# Side-chain changes in a minibinder against ribonuclease P protein

A phenylalanine on a helix, surrounded by a surface rich in lysine and arginine, marks this site on the ribonuclease P protein component from the Bacteroidota/Chlorobiota group. All structures and effects on binding described here are computed, not measured.

Target sequence: MSQKLPKSEILRSKKIIQELFQASSSFLYLYPLQIRWISGKAGNSESNTFPQVLFVVPKKKFKKAVLRNLLRRRLKEVYRKNKASFAEKLFQMQYLAIIYIAKEPLSYQEIEKSFCTLLSKETEPKKSE

Starting design, a 93-residue helical minibinder: QEVKLTKEEKAEIIKDMADDVYEENGNEEVYNLFQNLASSAMNKGLSRSQVIKKAFAKLEKLNGKTADIFFEGLLDIIISFDELKHKKLKAAQ

The predicted pose of the binder on its target:
Amino acid sequence: MSQKLPKSEILRSKKIIQELFQASSSFLYLYPLQIRWISGKAGNSESNTFPQVLFVVPKKKFKKAVLRNLLRRRLKEVYRKNKASFAEKLFQMQYLAIIYIAKEPLSYQEIEKSFCTLLSKETEPKKSE
Amino acid sequence: QEVKLTKEEKAEIIKDMADDVYEENGNEEVYNLFQNLASSAMNKGLSRSQVIKKAFAKLEKLNGKTADIFFEGLLDIIISFDELKHKKLKAAQ
Repeated sequence: MSQKLPKSEILRSKKIIQELFQASSSFLYLYPLQIRWISGKAGNSESNTFPQVLFVVPKKKFKKAVLRNLLRRRLKEVYRKNKASFAEKLFQMQYLAIIYIAKEPLSYQEIEKSFCTLLSKETEPKKSE
Repeated sequence: QEVKLTKEEKAEIIKDMADDVYEENGNEEVYNLFQNLASSAMNKGLSRSQVIKKAFAKLEKLNGKTADIFFEGLLDIIISFDELKHKKLKAAQ
């Protein structure tokens, strides 16, 4: 059976999404992806909980909804297949957005390479203030 | 040091999205919402954060397809702001 994302991991709250996009200091770029996240203060505690995640494919770059849906499904599949390998890093996040920023539709393998490299980077939580 | 978008750059990005929405959906309500947001950003010199806050406040009052179309365009605008900022940062080395 495929590994589907549980409903508890789907980010839908517009209020939280607003905060996610206003927190400019917690994002990384690696073509074809950008990721944004909000760290939980207790996110690296005993809970060991995957973040709620949002997948974004911009309309400006892909006018056809069919293509945007295809790319969104590729992002979801890359995340589902690899999330366990990066659990330690992901448990430090409460909310995550994965954003497609390339102008052309890249393959699953190209997207996966970028995703895994991004999640392999050393990331320190911001000091509270 | 820190590179910020001008009010002209922010307004232009918002106006482009208004056009993109109209071209795809023909939704005059969303088109007008983005045009008004662009005018506010220009006339009041709104920061990125102020644009986002204002736009999400408008989103809270929308329903159905109009809300979905506006939300998708809004995320696109924010991503475009950040991509342009990134591009300017690389150019300013």

Changes always refer to binder residues, and each variant is built on and compared with the best design so far.

## 1. Asp76Ser

Asp76Ser, in helix 4, is predicted to stabilize the complex greatly and is carried forward. Like aspartate, serine hydrogen-bonds to the backbone of target Lys59 and Lys60 and rests against Pro58 and Lys59, although it no longer packs on Lys60. Its smaller size may let helix 1 settle closer: binder Met17 now meets Lys60, Val21 meets Lys59, and Glu24 bonds to the Ala65 backbone. Binder Glu72 loses its salt bridge to Lys59.

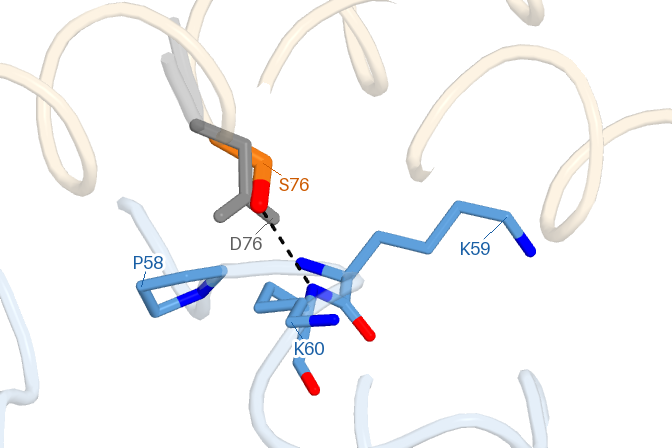
Asp76Ser beside target Pro58, Lys59 and Lys60, with the old side chain gray, the new one orange and target residues blue. Dashes in these pictures mark polar contacts in a single prediction; the text follows the consensus of the predictions, so the two can differ.

## 2. Glu24Trp and Glu72Trp

With Glu24Trp and Glu72Trp, predicted affinity is much lower, and the pair is discarded. Glu24 in helix 1 pairs with target Lys59 and Arg68, and Glu72 in helix 4 with Arg68 and Arg72. Bulky, neutral tryptophans cannot form these salt bridges, which may explain why the binder finds no reliable placement.

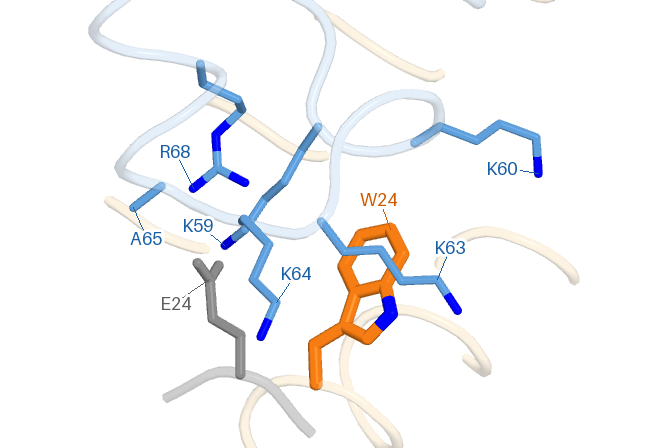
Glu24Trp near target Lys59, Lys60, Lys63, Lys64, Ala65 and Arg68.

## 3. Ile52Val

Ile52Val, in helix 3, leaves predicted affinity essentially unchanged and is not adopted. Valine still lies against target Gln22, suggesting that isoleucine's extra carbon adds little, although binder Phe56 loses touch with target Lys14.

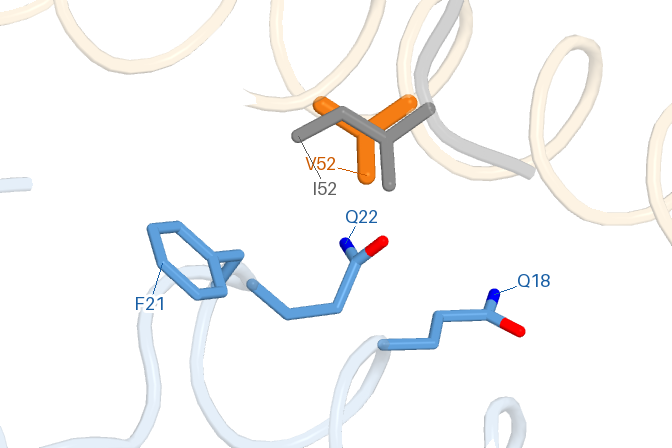
Ile52Val with target Gln18, Phe21 and Gln22.

## 4. Ser76Ile

Ser76Ile is predicted to destabilize the complex severely, so serine stays. No dependable binding arrangement emerges. Isoleucine has no hydroxyl to offer the backbone of target Lys59 and Lys60, and its branched side chain probably crowds Pro58.

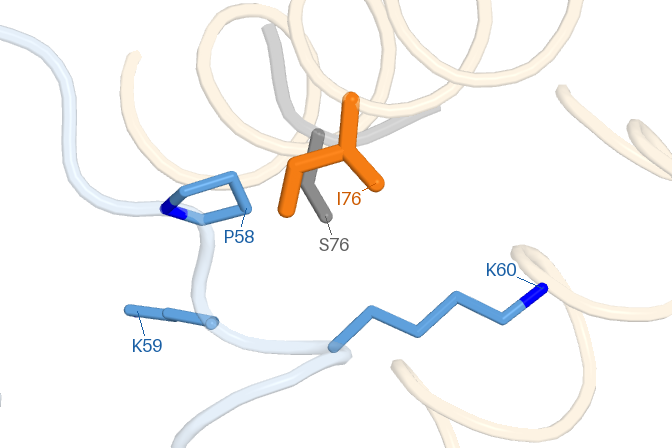
Ser76Ile beside target Pro58, Lys59 and Lys60.

## 5. Ile77Thr

Ile77Thr gives a better predicted binder and is retained. Neither residue at this helix 4 position contacts the target consistently, so the effect is presumably indirect. Binder Asn25 gains a hydrogen bond to target Lys59, while Phe56 slips off Lys14.

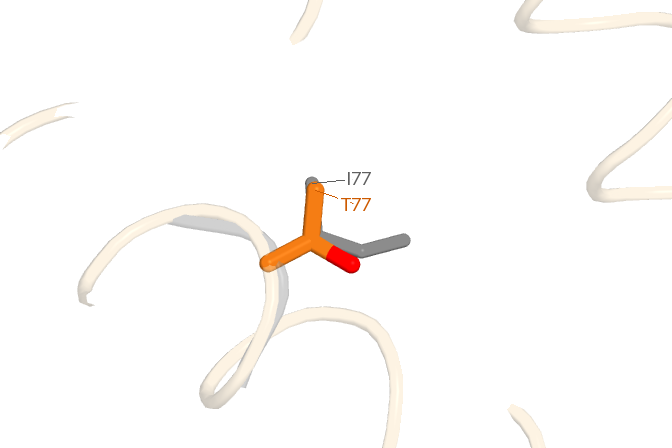
Ile77Thr, with no target residue near enough to draw.

## 6. Glu72Arg

Predicted affinity is lower with Glu72Arg, which is rejected. Salt bridges to target Arg68 and Arg72 give way to a positive charge close to Arg72. The likely repulsion seems to disturb helix 1 too, where Asp20, Glu24 and Asn25 lose links to target Lys63, Ala65 and Lys59, respectively.

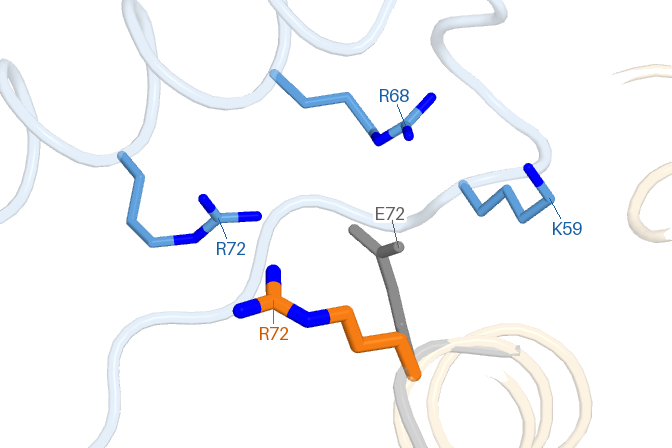
Glu72Arg with target Lys59, Arg68 and Arg72.

## 7. Val21Met and Ile79Arg

Together, Val21Met and Ile79Arg make a far poorer predicted binder, and neither is kept. Methionine in helix 1 preserves valine's contact with target Lys59. In helix 4, isoleucine fits against target Phe21, Pro58 and Ile99, whereas arginine keeps only Pro58 of these, reaching Ile101 and hydrogen-bonding to Gln34. A charge on this nonpolar patch is a plausible cost, but the changes are not separated.

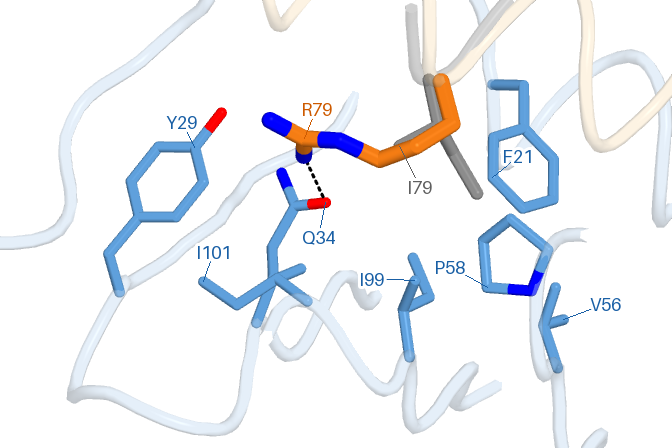
Ile79Arg among target Phe21, Tyr29, Gln34, Val56, Pro58, Ile99 and Ile101.

## 8. Glu12Lys and Leu89Lys

Glu12Lys and Leu89Lys are jointly predicted to stabilize the complex, and both are carried forward. These positions, in helices 1 and 4, have no lasting target contact before or after. Binder Phe56 regains target Lys14, but the contacts do not otherwise explain the gain.

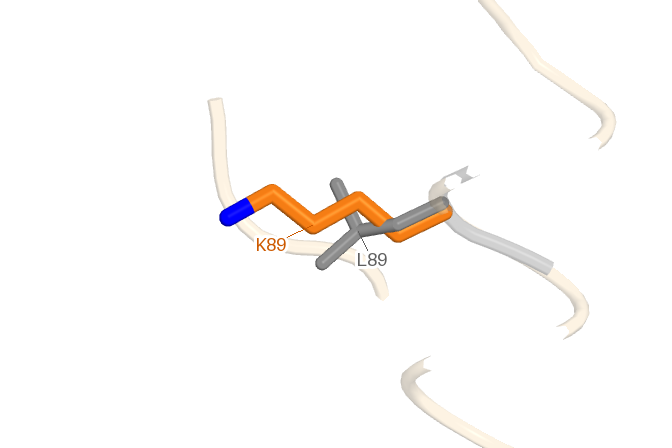
Leu89Lys, with no target residue within drawing range.

## 9. Glu24Asn and Ile52Leu

Combining Glu24Asn with Ile52Leu lowers predicted affinity sharply, and the variant is dropped. Asparagine only grazes target Lys59 and Lys63, giving up glutamate's salt bridges and its bond to the Ala65 backbone. Leucine extends its packing from target Gln22 to Gln18 and Phe21, and binder Asp20 picks up Lys59. The missing charge is the likelier cause, though it is not isolated.

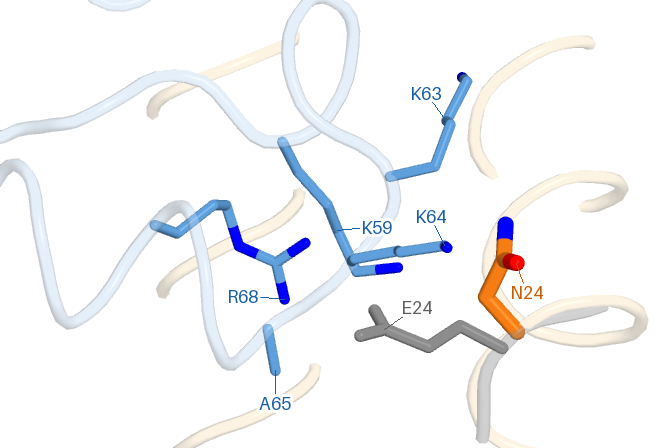
Glu24Asn near target Lys59, Lys63, Lys64, Ala65 and Arg68.

## 10. Phe56Met

Phe56Met, in helix 3, is predicted to destabilize the complex strongly and is set aside. The ring covers target Lys14, Ile17 and Gln18, while methionine misses Ile17, and binder Ile52 shifts from Gln22 to Gln18. A broad, rigid side chain apparently suits this helix surface better than a flexible one.

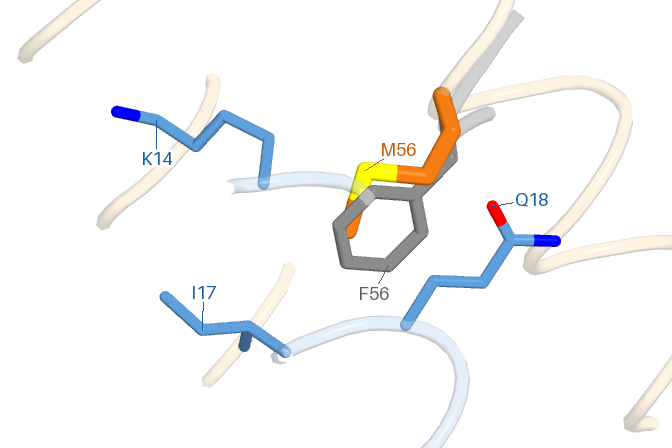
Phe56Met against target Lys14, Ile17 and Gln18.

## 11. Glu72Ala and Asp82Ser

The variant with Glu72Ala and Asp82Ser is a much poorer predicted binder and goes no further. The changes remove the helix 4 acids that pair with target Arg68, Arg72 and Arg36, and the binder's position becomes uncertain. Lost charge pairing is the probable reason, with each change's share unknown.

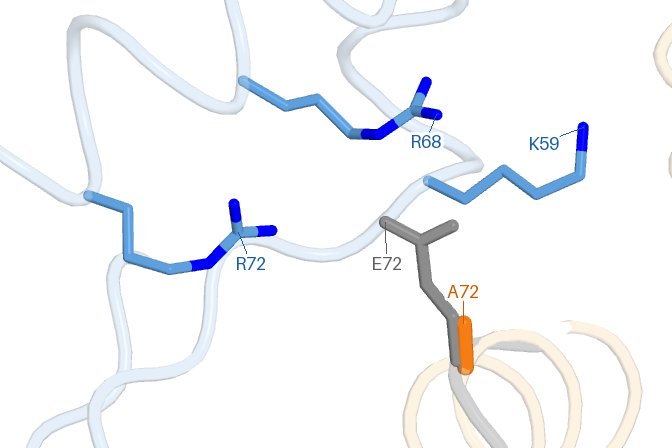
Glu72Ala with target Lys59, Arg68 and Arg72.

## 12. Leu75Ala

Leu75Ala, in helix 4, reduces predicted affinity, so leucine remains. Leucine packs against target Phe21 and Val56, which alanine scarcely reaches, probably leaving a gap. Binder Ile52 gains contact with Phe21, and the backbones of Leu59 and Leu62 bond to Lys14, but several helix 1 contacts disappear.

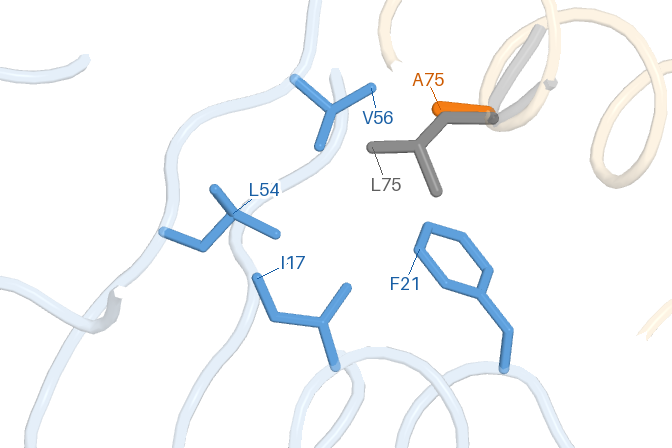
Leu75Ala with target Ile17, Phe21, Leu54 and Val56.

## 13. Ile79Val

Ile79Val makes no appreciable difference to predicted affinity, and isoleucine stays. Valine loses target Phe21 but keeps Pro58 and Ile99, so a slightly smaller nonpolar side chain appears sufficient.

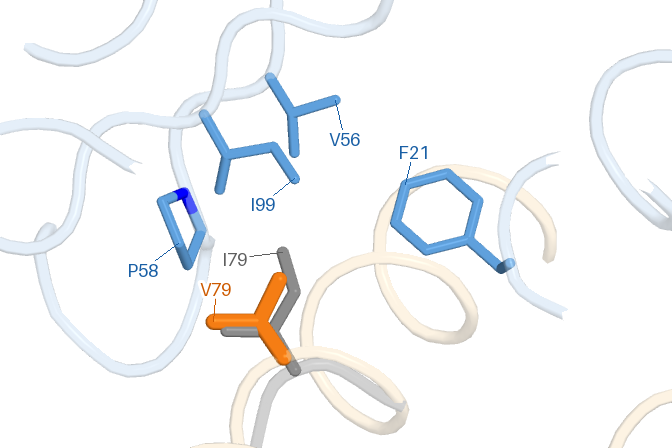
Ile79Val with target Phe21, Val56, Pro58 and Ile99.

## 14. Met17Glu

Predicted affinity falls steeply with Met17Glu, in helix 1, and the change is rejected. Methionine lies along target Lys59 and Lys60, while glutamate hardly meets them despite its opposite charge. Binder Glu24 and Asn25 also lose hydrogen bonds. This position seems to favor nonpolar contact with the lysines' carbon chains.

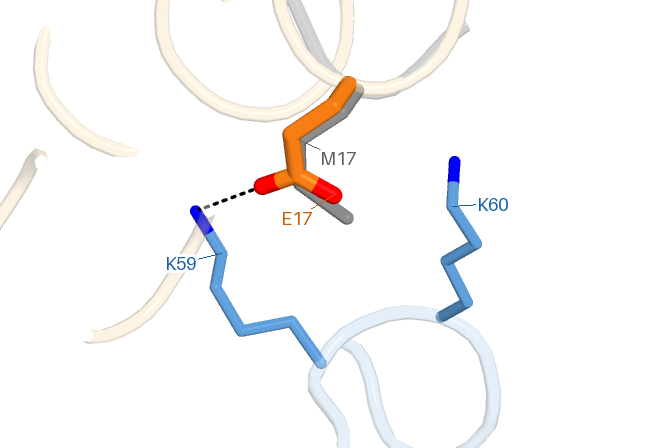
Met17Glu beside target Lys59 and Lys60.

## 15. Met17Gln

Met17Gln also yields a far poorer predicted binder and is not kept. Glutamine merely brushes target Lys59, and binder Ser76 loses its bond to that residue's backbone. Because glutamine is neutral and similar in length to methionine, lost hydrophobic packing is a better explanation than charge for both results at this position.

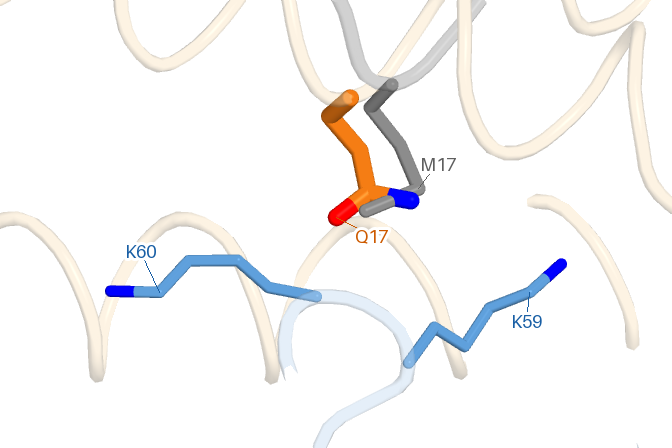
Met17Gln beside target Lys59 and Lys60.

## 16. Leu59Arg and Asp82Gln

Leu59Arg with Asp82Gln is predicted to destabilize the complex markedly, and both are discarded. In helix 3, arginine keeps leucine's packing on target Lys14 but brings a like charge close. Glutamine trades the salt bridge with target Arg36 for a hydrogen bond to Gln34. Either electrostatic change could be responsible.

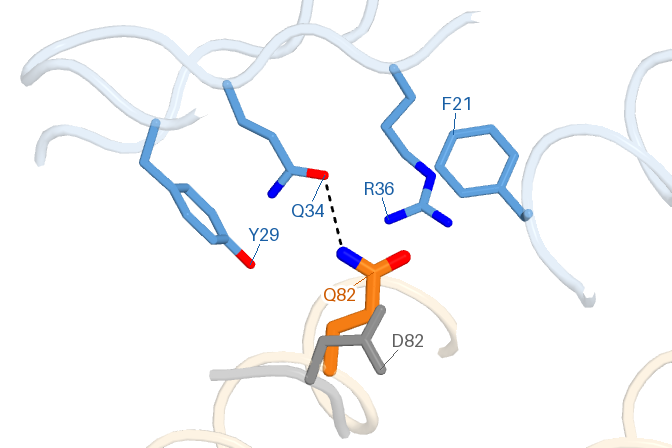
Asp82Gln with target Phe21, Tyr29, Gln34 and Arg36.

## The resulting design

The best design overall is variant 8, carrying Glu12Lys, Asp76Ser, Ile77Thr and Leu89Lys. Its predicted affinity is far higher than that of the starting design, and its interface is modelled with confidence.

Final sequence: QEVKLTKEEKAKIIKDMADDVYEENGNEEVYNLFQNLASSAMNKGLSRSQVIKKAFAKLEKLNGKTADIFFEGLLSTIISFDELKHKKKKAAQ

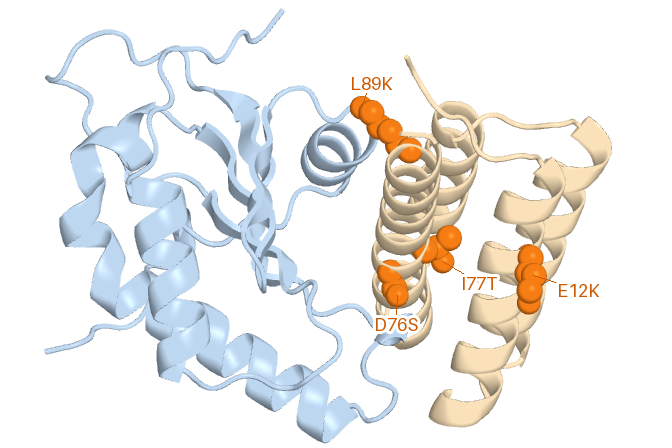
The final complex, with the target pale blue, the binder pale orange and side chains that differ from the start as orange spheres.

## What the target wants from a binder

The predictions favor a nonpolar center bordered by acids. Binder Phe56 supplies a ring against target Lys14, Ile17 and Gln18, Leu75 covers Phe21 and Val56, and Met17 lies along Lys59 and Lys60. Positions 52 and 79 accept isoleucine or valine. Position 76 favors small, polar serine, which bonds to the target backbone at Lys59 and Lys60.

Around this center, binder Glu72 pairs with target Arg68 and Arg72, Glu24 with Lys59 and Arg68, and Asp82 with Arg36, although the support for the latter two comes only from combined changes.

The predictions argue against bulk at position 76, polar replacements for Met17, trimming Leu75, losing the Phe56 ring, and neutralizing or reversing these acids. Added positive charge is tolerated at positions 12 and 89, away from the interface, but is best avoided facing the target's basic residues.